The target is the outer-membrane lipoprotein LolB from Verrucomicrobiota: MNRTISCSSSSSSSCSSSFPPGFDRGRRTRRRIALFVSLTLFSLTSCQTLRHKFASPEPDWQSKIGQLQYRGPKTSLIGEVLVRYSKQGDFELTFSKGPGVVLLTIRQDEKFVRVSGPLARGSWSGPPNETPARLRGWVSLRELILRSKDQPLIHQTLGPDRFTFAF

The starting design is a 79-residue minibinder: GLVEKFMRMLRSAIDQFRRFRRLVRRERGGDDDDEDEREELREYLRSDLEFFMELYYGELSEEDVREAIFRFLEFLAHL

This is the structural model for those sequences.
Amino acid sequence: MNRTISCSSSSSSSCSSSFPPGFDRGRRTRRRIALFVSLTLFSLTSCQTLRHKFASPEPDWQSKIGQLQYRGPKTSLIGEVLVRYSKQGDFELTFSKGPGVVLLTIRQDEKFVRVSGPLARGSWSGPPNETPARLRGWVSLRELILRSKDQPLIHQTLGPDRFTFAF
Amino acid sequence: GLVEKFMRMLRSAIDQFRRFRRLVRRERGGDDDDEDEREELREYLRSDLEFFMELYYGELSEEDVREAIFRFLEFLAHL
Repeated sequence: MNRTISCSSSSSSSCSSSFPPGFDRGRRTRRRIALFVSLTLFSLTSCQTLRHKFASPEPDWQSKIGQLQYRGPKTSLIGEVLVRYSKQGDFELTFSKGPGVVLLTIRQDEKFVRVSGPLARGSWSGPPNETPARLRGWVSLRELILRSKDQPLIHQTLGPDRFTFAF
Repeated sequence: GLVEKFMRMLRSAIDQFRRFRRLVRRERGGDDDDEDEREELREYLRSDLEFFMELYYGELSEEDVREAIFRFLEFLAHL
């Protein structure tokens, strides 16, 4: 029961048009006579990635509140940071300057990242290995914080960004 | 409005700056590394003003900008 017919084919298939050259023209094309088509499989559960679902927070997540000094290429800020994470590696970070001024929020797990807020210059989401250069320091914080859980002071330079957490 | 949001940010910034310095000093175990705390605080607050103006520049009217700068200077004078 494959109701996924839906979206999968749309854009991805277009990328396949990619290979005019040569071709094999000769060939293949299409034989697949058997299979069906690309259609396959699909892996077509692929639409799932466009709507990645993060785990819902649970009471056993850990929370840490502290201060963060951020020094980027043109900006130097100190603000409050709230970090929450689970044993399974779910991760959330909120950086703010006082009540009501949220500068950046990260939600992340092993497979997916969502970053938003003015410091991110818009929203971005996707797999961690596709992180734009401007966000790589921010996205690297999950691994840094998860491996430094017991440290009250964490310093790290990550590319052009420098972070100092004081929990 | 936006100017009032800025003033809330400024009032919080002093507390954030002082807490951060205390936490860093406690964890490093040293003596006070900052000799001119007041001037460093002024620089930090100026950086916050510049950041706020960049962050909201498309939403701040000219009148808002002038009011924010005026209130900022007044705020610094009473530090």

The site is mostly β-strands and their adjoining loops. The binder's first helix lays F20 across target Q67, Q69, I78, T164 and A166. Its second helix brings Y44 to target I78, D48 to target K97, and F51 to a leucine-rich patch. All structures and binding outcomes here are computational estimates, with nothing measured. Each variant is built on the best design so far, called the working design.

Would the variant with R8→V, E27→I and F51→L outcompete the starting design for the target?

Result: No, it is predicted to lose. R8 has no regular partner, but E27 rests on target P152 and L153, and F51 covers target T75, L77, L103 and L119. The variant cannot be placed reliably, so the responsible replacement is unclear.

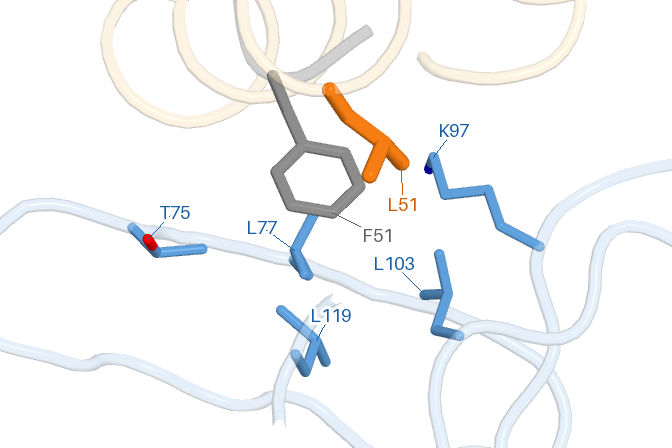
F51→L, with the old side chain in gray, the new one in orange, and target T75, L77, K97, L103 and L119 in blue. Each close-up shows one of several predicted models, with close polar atoms joined by dashes; the text goes by what most predictions agree on, which may be fewer bonds.

Is binding lost with R28→G and S47→N?

Result: Yes, predicted binding declines. Glycine has no side chain to take over R28's contact with target L153, and neighboring E27 leaves target P152. Position 47 only grazes target S76 either way, which makes glycine, also a poor helix former, the likelier cause.

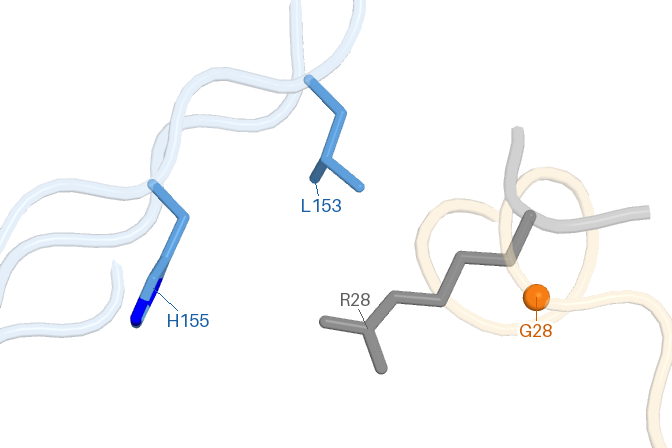
R28→G beside target L153 and H155.

Following E27→D, D48→S and F51→M, how does the binder compare with the working design?

Result: It is predicted to bind far worse. No dependable pose emerges. Serine cannot keep D48's salt bridge to target K97, a plausible cost, but the side chains facing target P152 and the leucine patch change too.

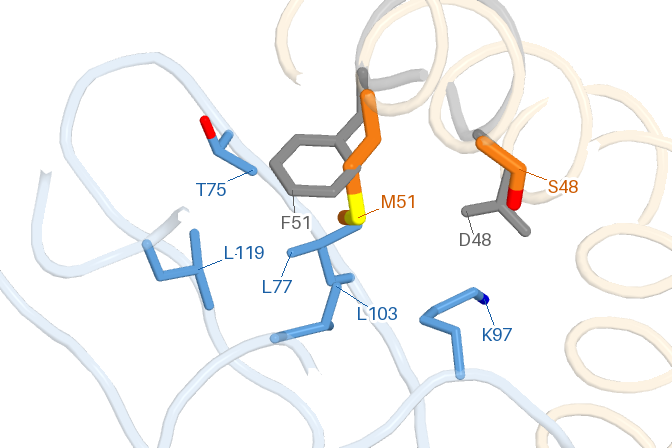
F51→M and D48→S, overlaid on the earlier pose, with target L77, K97, L103 and L119.

Do Q16→H, F20→H and Y44→V strengthen or weaken the complex?

Result: They greatly weaken it in the prediction. Q16 and Y44 both hydrogen-bond to target K97 beforehand, while F20 spans the strands. The new arrangement is uncertain, but a smaller, polar ring at 20 and a short valine at 44 probably cover this surface poorly.

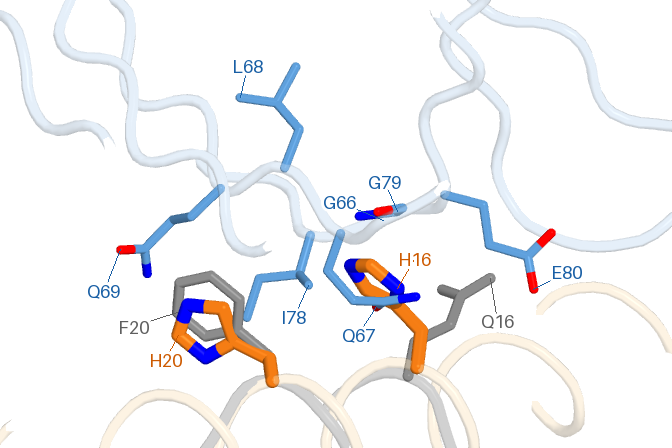
Q16→H and F20→H, overlaid on the earlier pose, with target Q67, Q69, I78 and E80.

What is the verdict on K5→R, A13→R and R28→Q?

Result: Strongly detrimental to predicted binding. K5 and R28 originally touch target V101 and L153, respectively, and A13 sits just within reach of target K97. Arginine at 13 could crowd and repel that lysine, though there is no trustworthy pose to check.

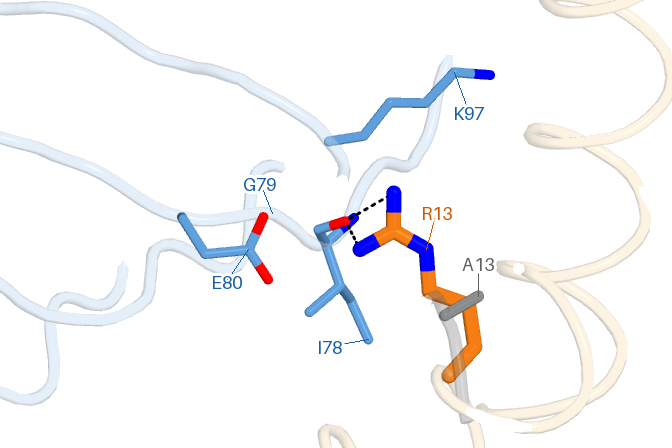
A13→R near target I78, G79, E80 and K97.

Is the variant with F20→W and Y44→L an improvement or a regression?

Result: Neither; its computed binding is on par. Tryptophan keeps most of F20's contacts, trading target Q69 for L153, while leucine gives up Y44's hydrogen bonds and only brushes target I78. Elsewhere, binder S12 meets target K97, and R19 loses its salt bridge to target E80. Gains and losses may cancel, and the starting design stays.

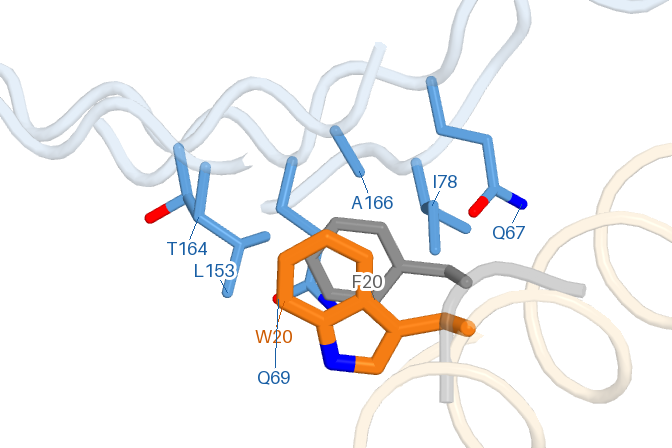
F20→W among target Q67, Q69, I78, L153, T164 and A166.

Would the variant with Q16→E, L23→F and Y44→F outcompete the working design?

Result: Yes, it is expected to. At 16, a hydrogen bond to target K97 becomes a salt bridge, joined by hydrogen bonds to target Q67 and the backbone of G98, despite the like charge of target E80 nearby. F23 extends leucine's contact with target A166 to P152 and L153. F44 loses tyrosine's hydrogen bonds but lies against target L77 and I78. Charge pairing and broader nonpolar contact may both help, and all three replacements carry forward.

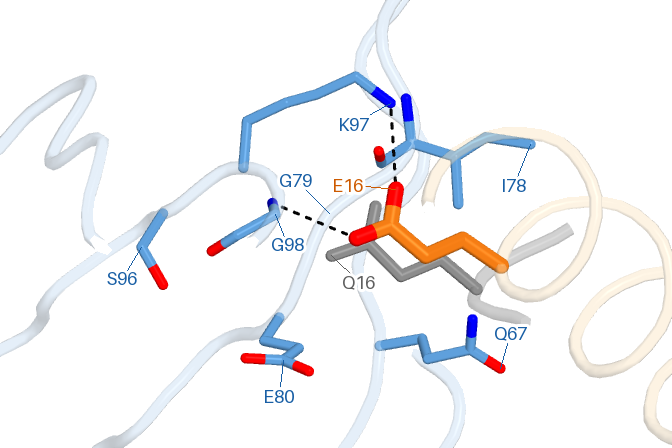
Q16→E with target Q67, E80, K97 and G98.

Is binding lost with S12→F and R28→E?

Result: No, predicted binding improves. Serine scarcely reaches target G98, whereas phenylalanine settles on G98 and P99, a glycine-proline loop that offers a natural seat for a ring. E28 retains arginine's contact with target L153 and a hydrogen bond to H155, though it stops packing against that histidine. The new ring is a tempting explanation, but its effect is not isolated. Both replacements join the working design.

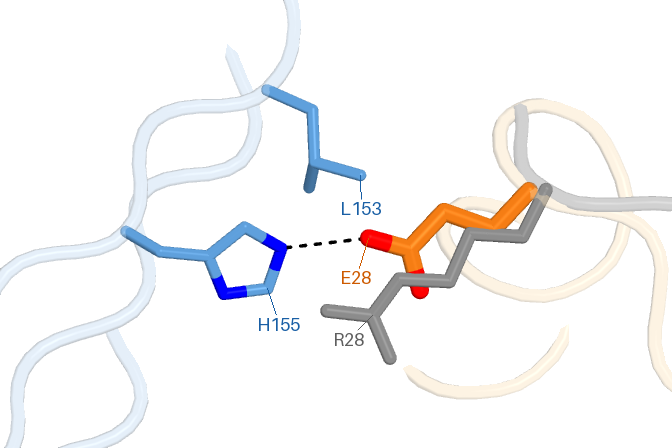
R28→E beside target L153 and H155.

Following M7→F, F12→R and E16→Q, how does the binder compare with the working design?

Result: Its modelled binding is far worse. R12 largely lets go of the target's G98–P99 loop. Q16 hydrogen-bonds to target E80 but has no salt bridge to K97, and binder R19 loses its own bridge to E80. Position 7 stays out of contact, pointing suspicion at the other two replacements.

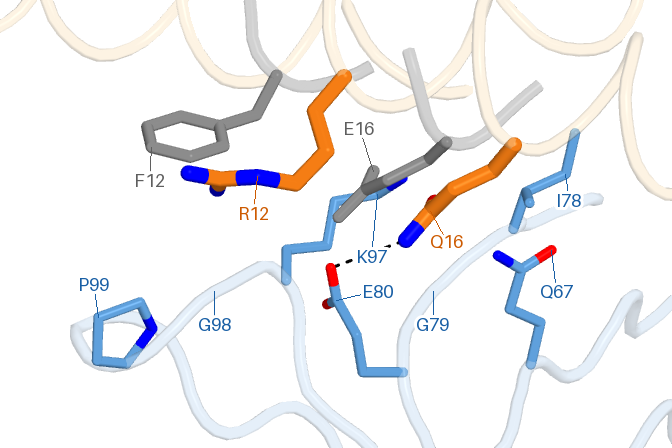
E16→Q and F12→R with target Q67, E80, K97, G98 and P99.

Do R8→M and D48→K strengthen or weaken the complex?

Result: They are predicted to weaken it sharply. In the working design, R8 touches target P99 and D48 pairs with target K97. The variant has no convincing placement, but swapping an attractive charge for a repulsive one beside K97 is a likely problem.

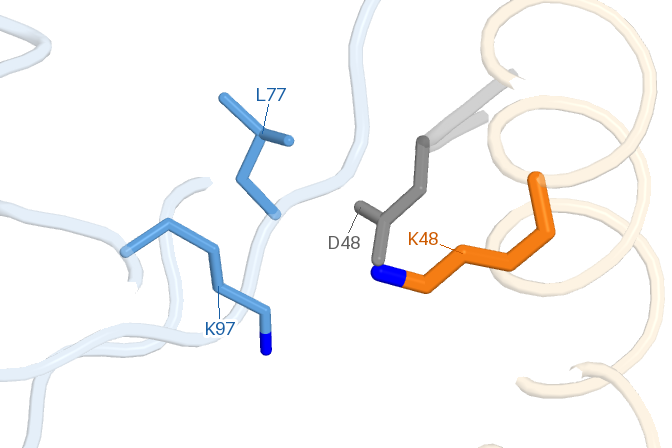
D48→K beside target L77 and K97.

What is the verdict on R8→E, E27→R and H78→S?

Result: Neutral for predicted binding. E8 still touches target P99, position 27 shifts from target P152 to L153, and position 78, in the binder's third helix, remains without a partner. Binder F51 also picks up target L119, to no evident benefit. None of these replacements is kept.

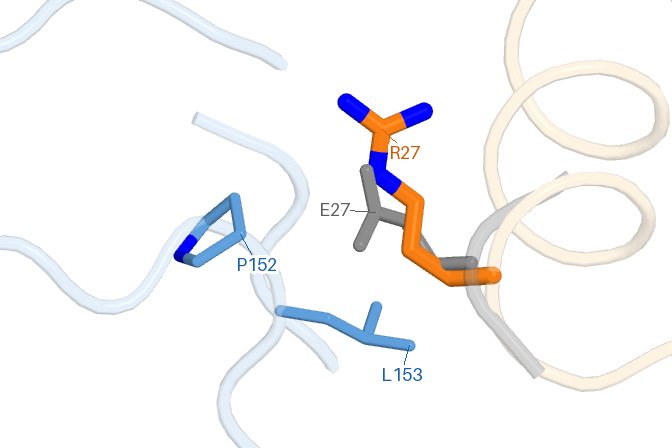
E27→R beside target P152 and L153.

Is the variant with R8→E, M9→F and F51→L an improvement or a regression?

Result: A predicted improvement. E8 leaves target P99, F9 takes over methionine's place against target K97, and L51 keeps target L103 while releasing L77. Those contacts hardly explain the gain. A clue lies elsewhere on the second helix, where binder E43 forms a salt bridge with target R71 and a hydrogen bond to S76. All three replacements carry forward, including F51→L, which earlier belonged to a losing combination.

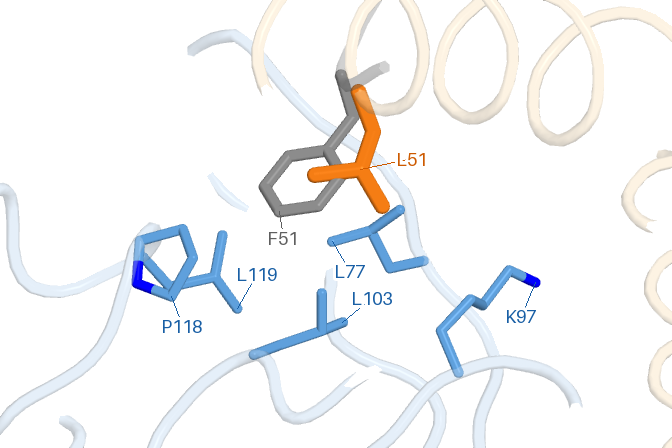
F51→L with target L77, K97, L103, P118 and L119.

Would the variant with E16→L, F20→I and S47→L outcompete the working design?

Result: No, it is expected to lose badly. Leucine side chains cannot reproduce E16's salt bridge to target K97 or the hydrogen bonds S47 now makes to target T75 and S76. Isoleucine also lacks F20's broad face. Without a reliable pose, any of these could be responsible.

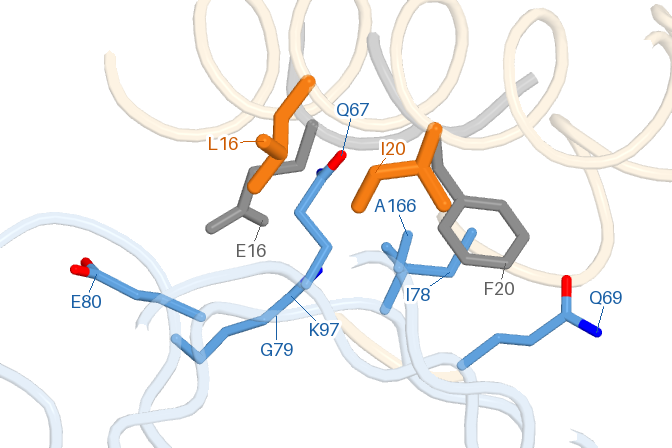
F20→I and E16→L, overlaid on the earlier pose, with target Q67, Q69, I78, K97 and A166.

Is binding lost with E16→Q, F17→W and F20→Q?

Result: Yes, computed binding falls steeply. Q16 hydrogen-bonds to target Q67 but forfeits the bridge to K97, and W17 makes less contact with target I78 than F17 does. Q20 hydrogen-bonds to target Q69 while losing T164 and A166. The new polar contacts seem a poor exchange for charge pairing and aromatic coverage.

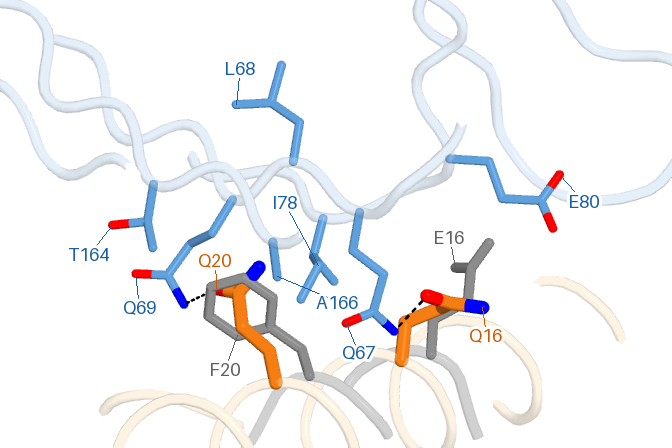
F20→Q and E16→Q with target Q67, Q69, I78, T164 and A166.

Following E27→R and D32→E, how does the binder compare with the working design?

Result: It is predicted to bind worse. Position 27 again moves from target P152 to L153, loop position 32 stays off the target, and binder S47 loses its hydrogen bond to target T75. Since E27→R also appears in a neutral variant, its shifted contact alone does not explain the decline.

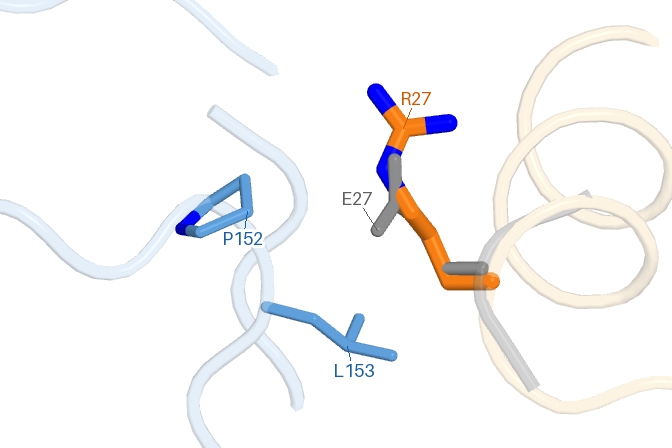
E27→R with target P152 and L153.

Do F9→H, F23→D and D48→L strengthen or weaken the complex?

Result: They weaken the modelled complex severely. Beforehand, F9 and D48 both engage target K97, and F23 covers target P152, L153 and A166. No credible pose results, but removing a salt bridge and presenting a charge to a nonpolar patch are both plausible penalties.

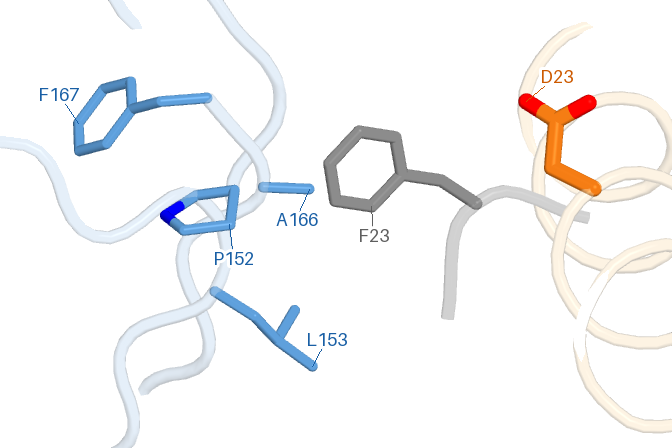
F23→D, overlaid on the earlier pose, with target P152, L153, A166 and F167.

The best design overall carries R8→E, M9→F, S12→F, Q16→E, L23→F, R28→E, Y44→F and F51→L. Its interface is confidently modelled, and it is predicted to bind far better than the start.

Its sequence is: GLVEKFMEFLRFAIDEFRRFRRFVRREEGGDDDDEDEREELREFLRSDLELFMELYYGELSEEDVREAIFRFLEFLAHL

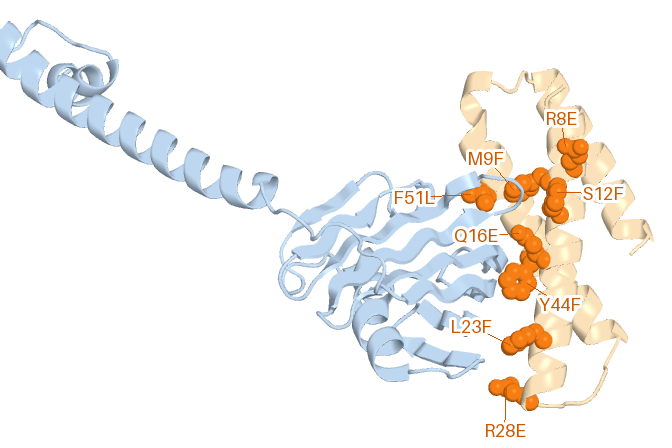
The final complex, with the target in pale blue, the binder in pale orange, and side chains that differ from the start as orange spheres.

So what does LolB want from a binder? The predictions favor acidic side chains at binder positions 16 and 48, both paired with target K97. They also favor aromatic rings along the first helix: F9 against that lysine, F12 on the target's G98–P99 loop, F20 across its strands, and F23 on its P152, L153 and A166 patch. Tryptophan at 20 appears tolerable in the one combination tried.

On the second helix, the favored design uses nonpolar F44, L51 and L55 against target I78, L103 and P118, respectively. Polar contacts complete the interface, with binder E40 and E43 paired to target R71, S47 bonded to target T75 and S76, and, back on the first helix, E28 bonded to target H155.

The predictions disfavor removing either acid beside target K97, bringing positive charge near it, shrinking the ring at 20, or putting charged residues at 12 or 23. Because every variant combines replacements, these preferences are inferred from groups of changes, and no single residue can claim the credit.